The target is a bacterial TNase-like domain-containing protein.

Target sequence: MNGNVEELVNEFKNHGKNTPCLSVQLDNAVARLVDVYDGDTITVVLKVFGGYYKFPVRLFGIDTCEIKSKSPWNHEMAIKARDTLVKLATNDSDLEKNVVLVRLTTTGTDKYGRLLCKVTNLDGTCDFSQKLLDLRLAYNYTGNKKLDDLQQRQLLEKN

Starting minibinder sequence: SMIVTVDYDMARQLIERQTGETVSPGISADDLAERHMEVFKDEPVTLLEQSKVNGIDQFKFRTRQ

Structure prediction before any mutation:
Amino acid sequence: MNGNVEELVNEFKNHGKNTPCLSVQLDNAVARLVDVYDGDTITVVLKVFGGYYKFPVRLFGIDTCEIKSKSPWNHEMAIKARDTLVKLATNDSDLEKNVVLVRLTTTGTDKYGRLLCKVTNLDGTCDFSQKLLDLRLAYNYTGNKKLDDLQQRQLLEKN
Amino acid sequence: SMIVTVDYDMARQLIERQTGETVSPGISADDLAERHMEVFKDEPVTLLEQSKVNGIDQFKFRTRQ
Repeated sequence: MNGNVEELVNEFKNHGKNTPCLSVQLDNAVARLVDVYDGDTITVVLKVFGGYYKFPVRLFGIDTCEIKSKSPWNHEMAIKARDTLVKLATNDSDLEKNVVLVRLTTTGTDKYGRLLCKVTNLDGTCDFSQKLLDLRLAYNYTGNKKLDDLQQRQLLEKN
Repeated sequence: SMIVTVDYDMARQLIERQTGETVSPGISADDLAERHMEVFKDEPVTLLEQSKVNGIDQFKFRTRQ
């Protein structure tokens, strides 16, 4: 491509607002886990037609406390949820030095464009969302308005 | 497995990237889908659906079976 503006305009003229989004639907697909931001948000790499691409992923069905919460209790719970998720996916392996594999099944895309996935270990014996729920590091969440720090604490501290 | 949805120009670009060869912008949608499956046969790739969205051909492929 030479950089002629008219050639660039012509290249895009038939690709306007109705251009379809690139999308993937996964059914127990293998991916490389490369980052865990918090207890419900990760980044994976997938191979798509000869190329490798990062995809942001939200764990289906749960919410965890916020890493950046000013509440000491909620901050500590967020860290614990994140660290537990890392341990579920890998036995203390460095994600950059070691290839950590997970399985993904998409259930949709959230309003931020992340893949919404059920995420398991490679052999499918551990559903990460369910494990965090069992440990009371996450609570059930289906996309309604997010709970604030006090509401989250009331849910996770009780029972 | 994985289902990937791409439009006509994306399908052309993916083949060009993989092969280093130019794909004619005049190629028929049917020929383009066949070419795509041939180029990526080792993944493998099957065509699930071919449609038009606002006059632009769109392909739904299953891959990584």

All structures and binding effects here are model predictions, and experiments might show otherwise.

## Trial 1

For the I3F, E43S, V53I variant, predicted affinity falls sharply relative to the starting design, which serves as the first reference. The variant cannot be placed reliably on the target. In the reference, binder Ile3 pairs its backbone with target Gln25, while Glu43 in helix 2 rests against target Phe49 and hydrogen-bonds to the Gly50 backbone. Serine may be too short to do the same, although its effect is not isolated.

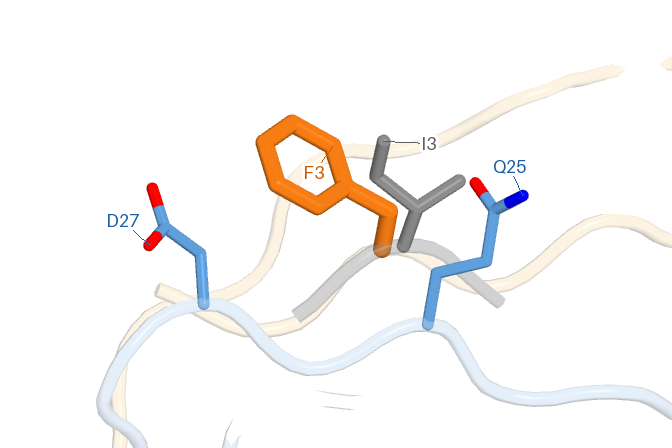
I3F near target Gln25 and Asp27, with the old side chain gray, the new one orange and target residues blue. Only one of the repeated predictions is pictured each time, with dashes for its possible hydrogen bonds; the text follows the consensus of the predictions, so the two can differ.

## Trial 2

With R17L, E43L and V45M, computed affinity drops steeply, and no dependable binding pose emerges. In the reference, binder Arg17 in helix 1 hydrogen-bonds to target Tyr53 and the Phe49 backbone, and binder Val45 lies against Phe49. Leucine side chains cannot replace the hydrogen bonds of Arg17 or Glu43, which may contribute to the loss.

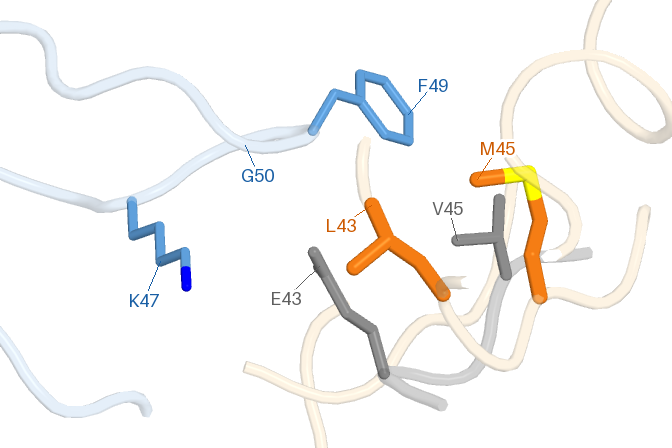
E43L and V45M beside target Lys47, Phe49 and Gly50.

## Trial 3

V4Y is predicted to be a major setback. Binder Val4, in strand 1, nestles among target Val24, Val48 and Phe49, whereas the tyrosine variant has no well-defined pose. This lone change suggests that the nonpolar site has too little room for an aromatic ring.

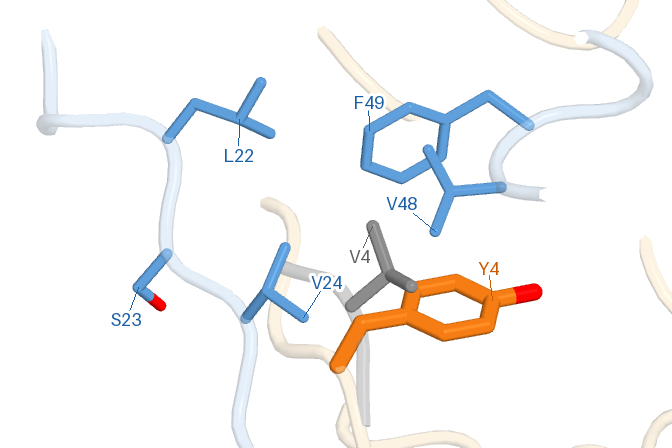
V4Y among target Leu22, Ser23, Val24, Val48 and Phe49.

## Trial 4

The binder bearing T5H, F40L and E43M is expected to bind far more weakly than the reference. Before the changes, Thr5 pairs with the backbone of target Ser23, and binder Phe40 and Glu43 both meet target Phe49. Afterward the placement is uncertain, so a disturbance at either site could be responsible.

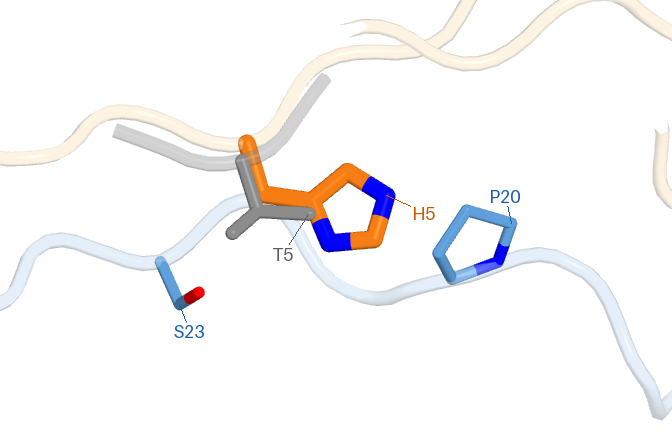
T5H near target Pro20 and Ser23.

## Trial 5

For the L14F variant, predicted affinity rises greatly. Leu14, in binder helix 1, reaches only target Phe49, but phenylalanine also reaches Val48 and Tyr53. Binder Met10 additionally settles against target Leu22. The broad ring probably covers this hydrophobic, partly aromatic patch more fully than leucine can. This variant becomes the reference.

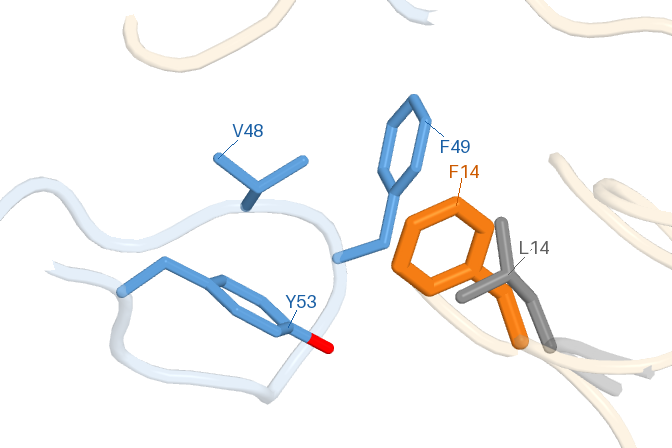
L14F with target Val48, Phe49 and Tyr53.

## Trial 6

With I3T, D7P and Q65N, modelled affinity rises, and all three changes are carried forward. Thr3 preserves the backbone pairing with target Gln25. Pro7 keeps the aspartate's contact with target Pro20 and adds Cys21, while Asn65 grazes target Ala29, Val30 and Lys47, where glutamine had no lasting contact.

Elsewhere, binder Val4, Val6 and Ile56 gain nonpolar contacts, although Met2 leaves target Val24 and binder Asp9 loses a hydrogen bond to target His15. Better packing along strand 1 may explain the gain, but no single change can be credited.

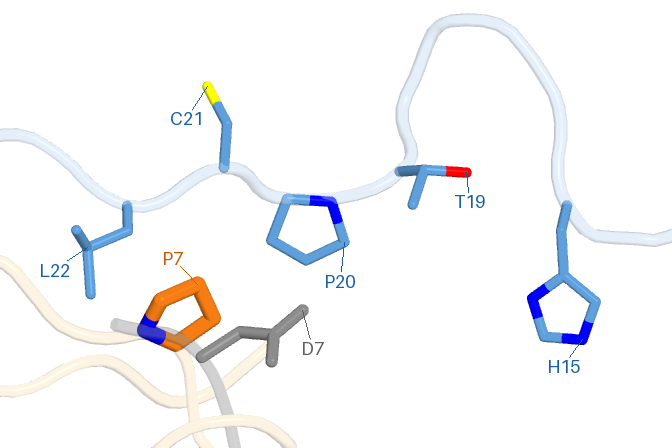
D7P near target His15, Thr19, Pro20, Cys21 and Leu22.

## Trial 7

The combination of T5V, F14L and E43H is likely a severe setback, and the model finds no convincing complex. It removes the binder ring that now spans target Leu22, Val48, Phe49 and Tyr53, along with the glutamate that bonds to target Gly50. Reversing L14F plausibly accounts for part of the decline.

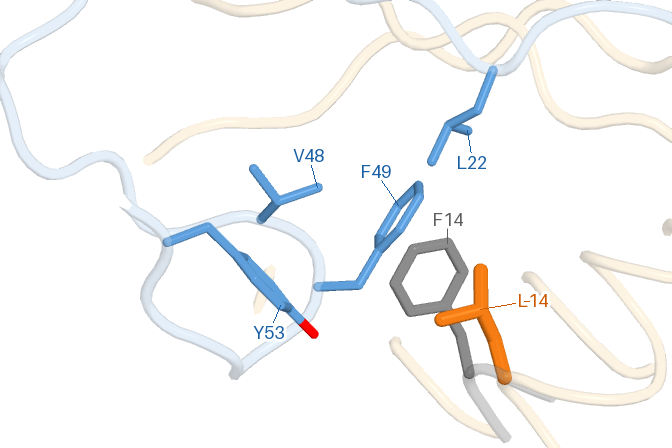
F14L with target Leu22, Val48, Phe49 and Tyr53.

## Trial 8

The binder bearing Q13E, Q18N and Q58T is predicted to hold the target about as well as the reference, which is retained. Position 13 stays off the interface, and Thr58 only skims target Pro20. In helix 1, Asn18 turns the glutamine's faint contact into a hydrogen bond to the target Phe49 backbone. However, binder Val6 and Glu43 lose their packing against Phe49, and Glu43 its bond to target Gly50, so gains and losses may cancel.

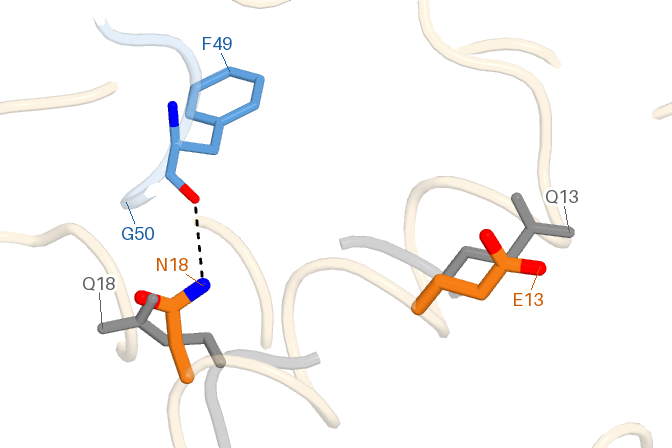
Q18N and Q13E, shown with target Phe49 and Gly50.

## Trial 9

For the V6L, Q18N, N54G variant, computed affinity rises, making it the new reference. Leu6 contacts target Phe49, where valine met both Leu22 and Phe49, and binder Asn18 again bonds to the Phe49 backbone. Loop position 54 remains marginal, while neighboring Val53 gains target Pro20 and binder Val4 loses target Val24. This time the new hydrogen bond comes without loss of the Glu43 contacts, which may explain the difference from trial 8.

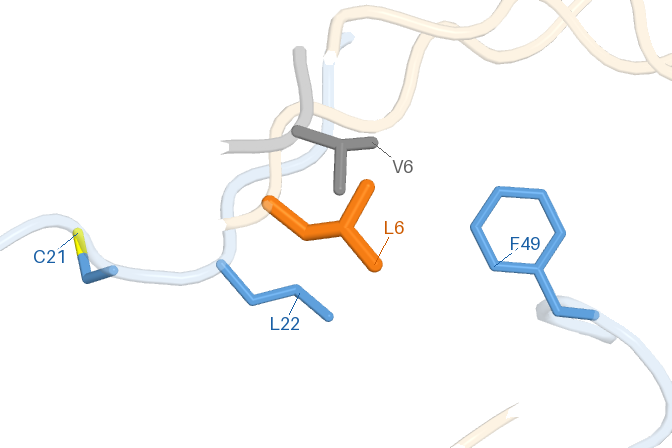
V6L beside target Cys21, Leu22 and Phe49.

## Trial 10

With M2Y, T5S and H36K, predicted affinity falls a long way, and the binding pose is unresolved. In the reference, binder Met2 lies across target Val24, Leu26 and Val48, and binder His36 borders target Phe49. A rigid tyrosine may fit less well than flexible methionine, and lysine would bring a charge to a nonpolar patch.

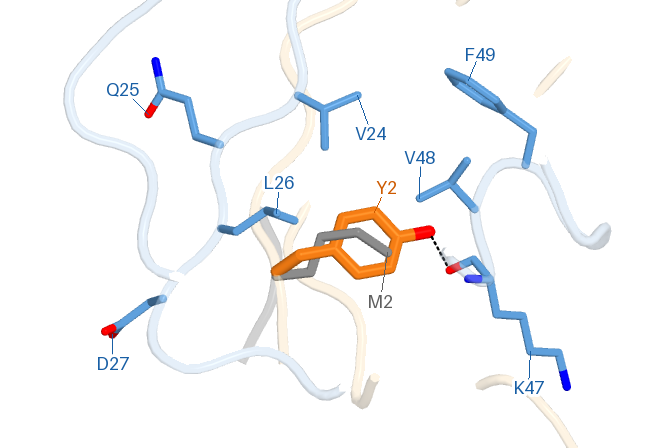
M2Y with target residues including Val24, Leu26 and Val48.

## Trial 11

Together, D31A, P44G and V53G are a predicted improvement and pass into the reference. None of the new residues steadily touches the target, and Gly53 gives up the valine's contacts with target Asn18 and Pro20. Elsewhere, binder Glu43 gains target Lys47, binder Asn65 meets target Ala29 and bonds to the Val30 backbone, and binder Phe14 loses target Val48. The loop glycines may let the binder settle differently, but the contacts offer no direct explanation.

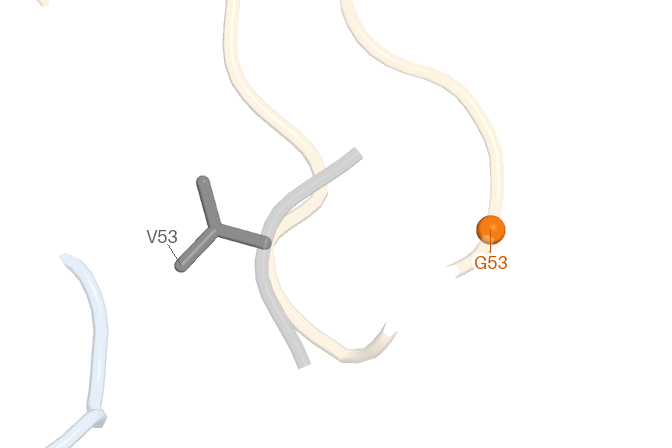
V53G, with the old binder overlaid on the new pose and no target residue close enough to draw.

## Trial 12

The binder bearing F14H, Q58R and N65Q is expected to attach much less tightly than the reference. His14 keeps target Phe49 but loses Leu22 and Tyr53. Arg58 remains peripheral, while Gln65 trades packing against target Ala29 and Val30 for Leu46 and bonds to the Val30 and Lys47 backbones. The added hydrogen bonding apparently cannot offset a smaller, more polar ring on the hydrophobic patch.

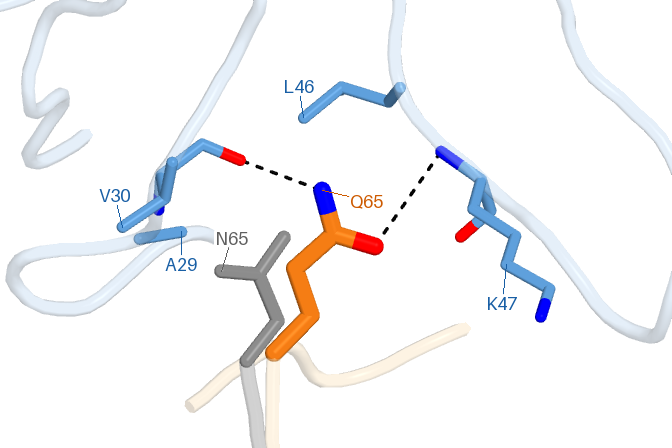
N65Q near target Ala29, Val30, Leu46 and Lys47.

## Trial 13

For the L6Q, E43I, N65Y variant, modelled affinity falls far below the reference, with no trustworthy pose. Glutamine puts a polar amide where binder Leu6 now meets target Leu22 and Phe49. Isoleucine cannot reproduce the hydrogen bonds from Glu43 to the target backbone at Phe49 and Gly50, and Tyr65 may crowd target Ala29 and Val30. Any of these could contribute.

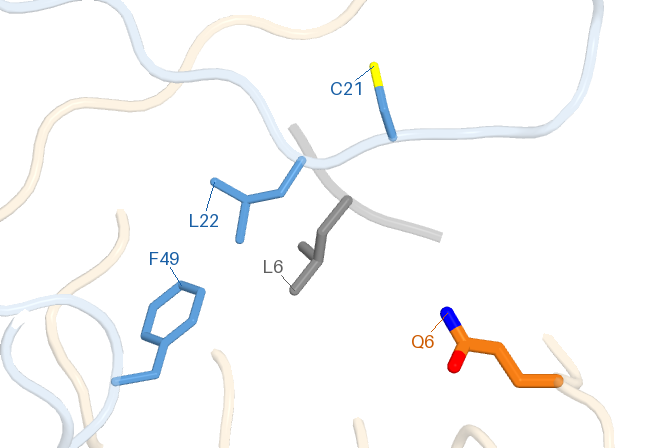
L6Q overlaid on the earlier design's pose, with target Cys21, Leu22 and Phe49.

## Trial 14

With T3K, V4F and E43V, predicted affinity declines heavily, and the complex is poorly defined. Binder Val4 sits among target Leu22, Val48 and Phe49 in the reference, and phenylalanine, like tyrosine earlier, is probably too bulky there. Replacing the strand-pairing Thr3 and the hydrogen-bonding Glu43 may also matter.

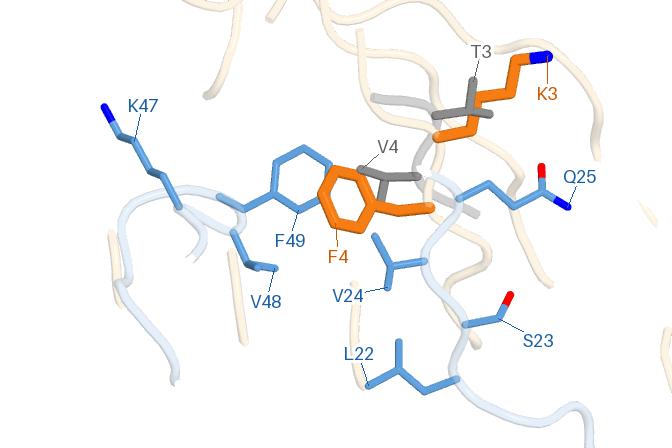
V4F and T3K with target residues including Leu22, Gln25, Val48 and Phe49.

## Trial 15

F14L, E43D and N65M together are likely a large setback. Leu14 retains only target Phe49. The shorter Asp43 forms a salt bridge with target Lys47 but gives up Phe49 and Gly50, and Met65 keeps just a backbone bond to target Val30. Binder Leu6 and Arg17 also lose target Leu22 and Tyr53, respectively. The charge pair seems a poor substitute for this network.

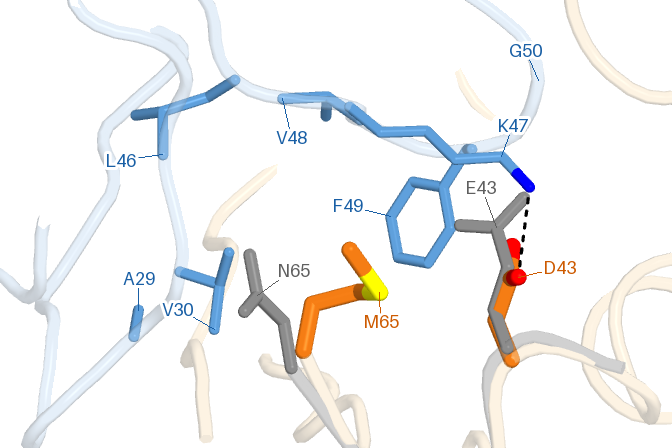
E43D and N65M with target residues including Val30, Lys47, Phe49 and Gly50.

## Trial 16

The binder bearing F14L, H36M and D57F is predicted to bind far less well than the reference. Leu14 again misses target Leu22 and Tyr53, Met36 preserves the contact with target Phe49, and Phe57 loses the aspartate's slight touch on target Pro20. Binder Met2 withdraws from target Val24 and Val48, and binder Arg17 from target Tyr53. These losses appear to outweigh a new salt bridge from binder Asp42 to target Lys47 and new packing of binder Phe59 against Phe49.

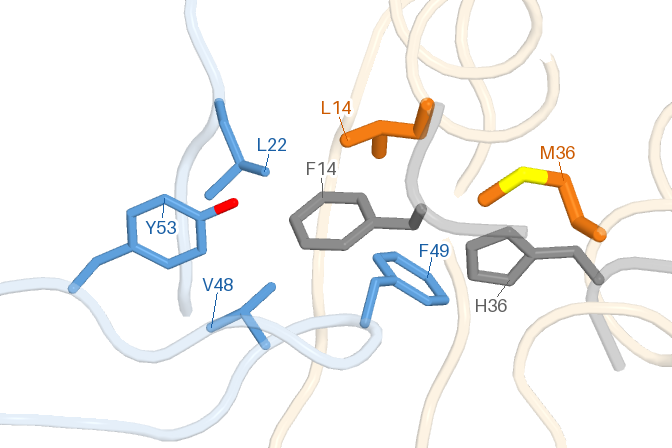
F14L and H36M with target Leu22, Val48, Phe49 and Tyr53.

## Final design and target preferences

The best design comes from trial 11 and is predicted to bind far better than the start. It carries I3T, V6L, D7P, L14F, Q18N, D31A, P44G, V53G, N54G and Q65N.

Final sequence: SMTVTLPYDMARQFIERNTGETVSPGISADALAERHMEVFKDEGVTLLEQSKGGGIDQFKFRTRN

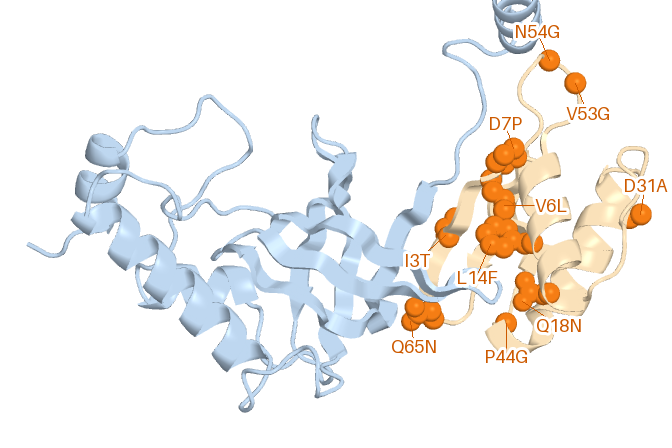
The final complex, with the target pale blue, the binder pale orange and side chains that differ from the start as orange spheres.

The predictions favor a binder that pairs its first strand with the target and surrounds target Phe49. Binder positions 1, 3 and 5 supply backbone hydrogen bonds to target Asp27, Gln25 and Ser23. Alternating with them are nonpolar side chains: flexible methionine at 2, compact valine at 4, and leucine or valine at 6. Phenylalanine at 14 is the clearest gain, bridging target Leu22, Phe49 and Tyr53, while binder His36, Phe40, Val45, Phe61 and Thr63 complete the enclosure of Phe49. At the rim, polar Arg17, Asn18, Glu43 and Asn65 of the binder hydrogen-bond to target Tyr53 or the target backbone.

The predictions disfavor aromatic rings at position 4 and leucine or histidine at 14. Every variant replacing Thr5 or Glu43 also fares much worse, although neither is changed alone. New salt bridges do not appear worth pursuing at the expense of the hydrophobic packing and the hydrogen bonds around it.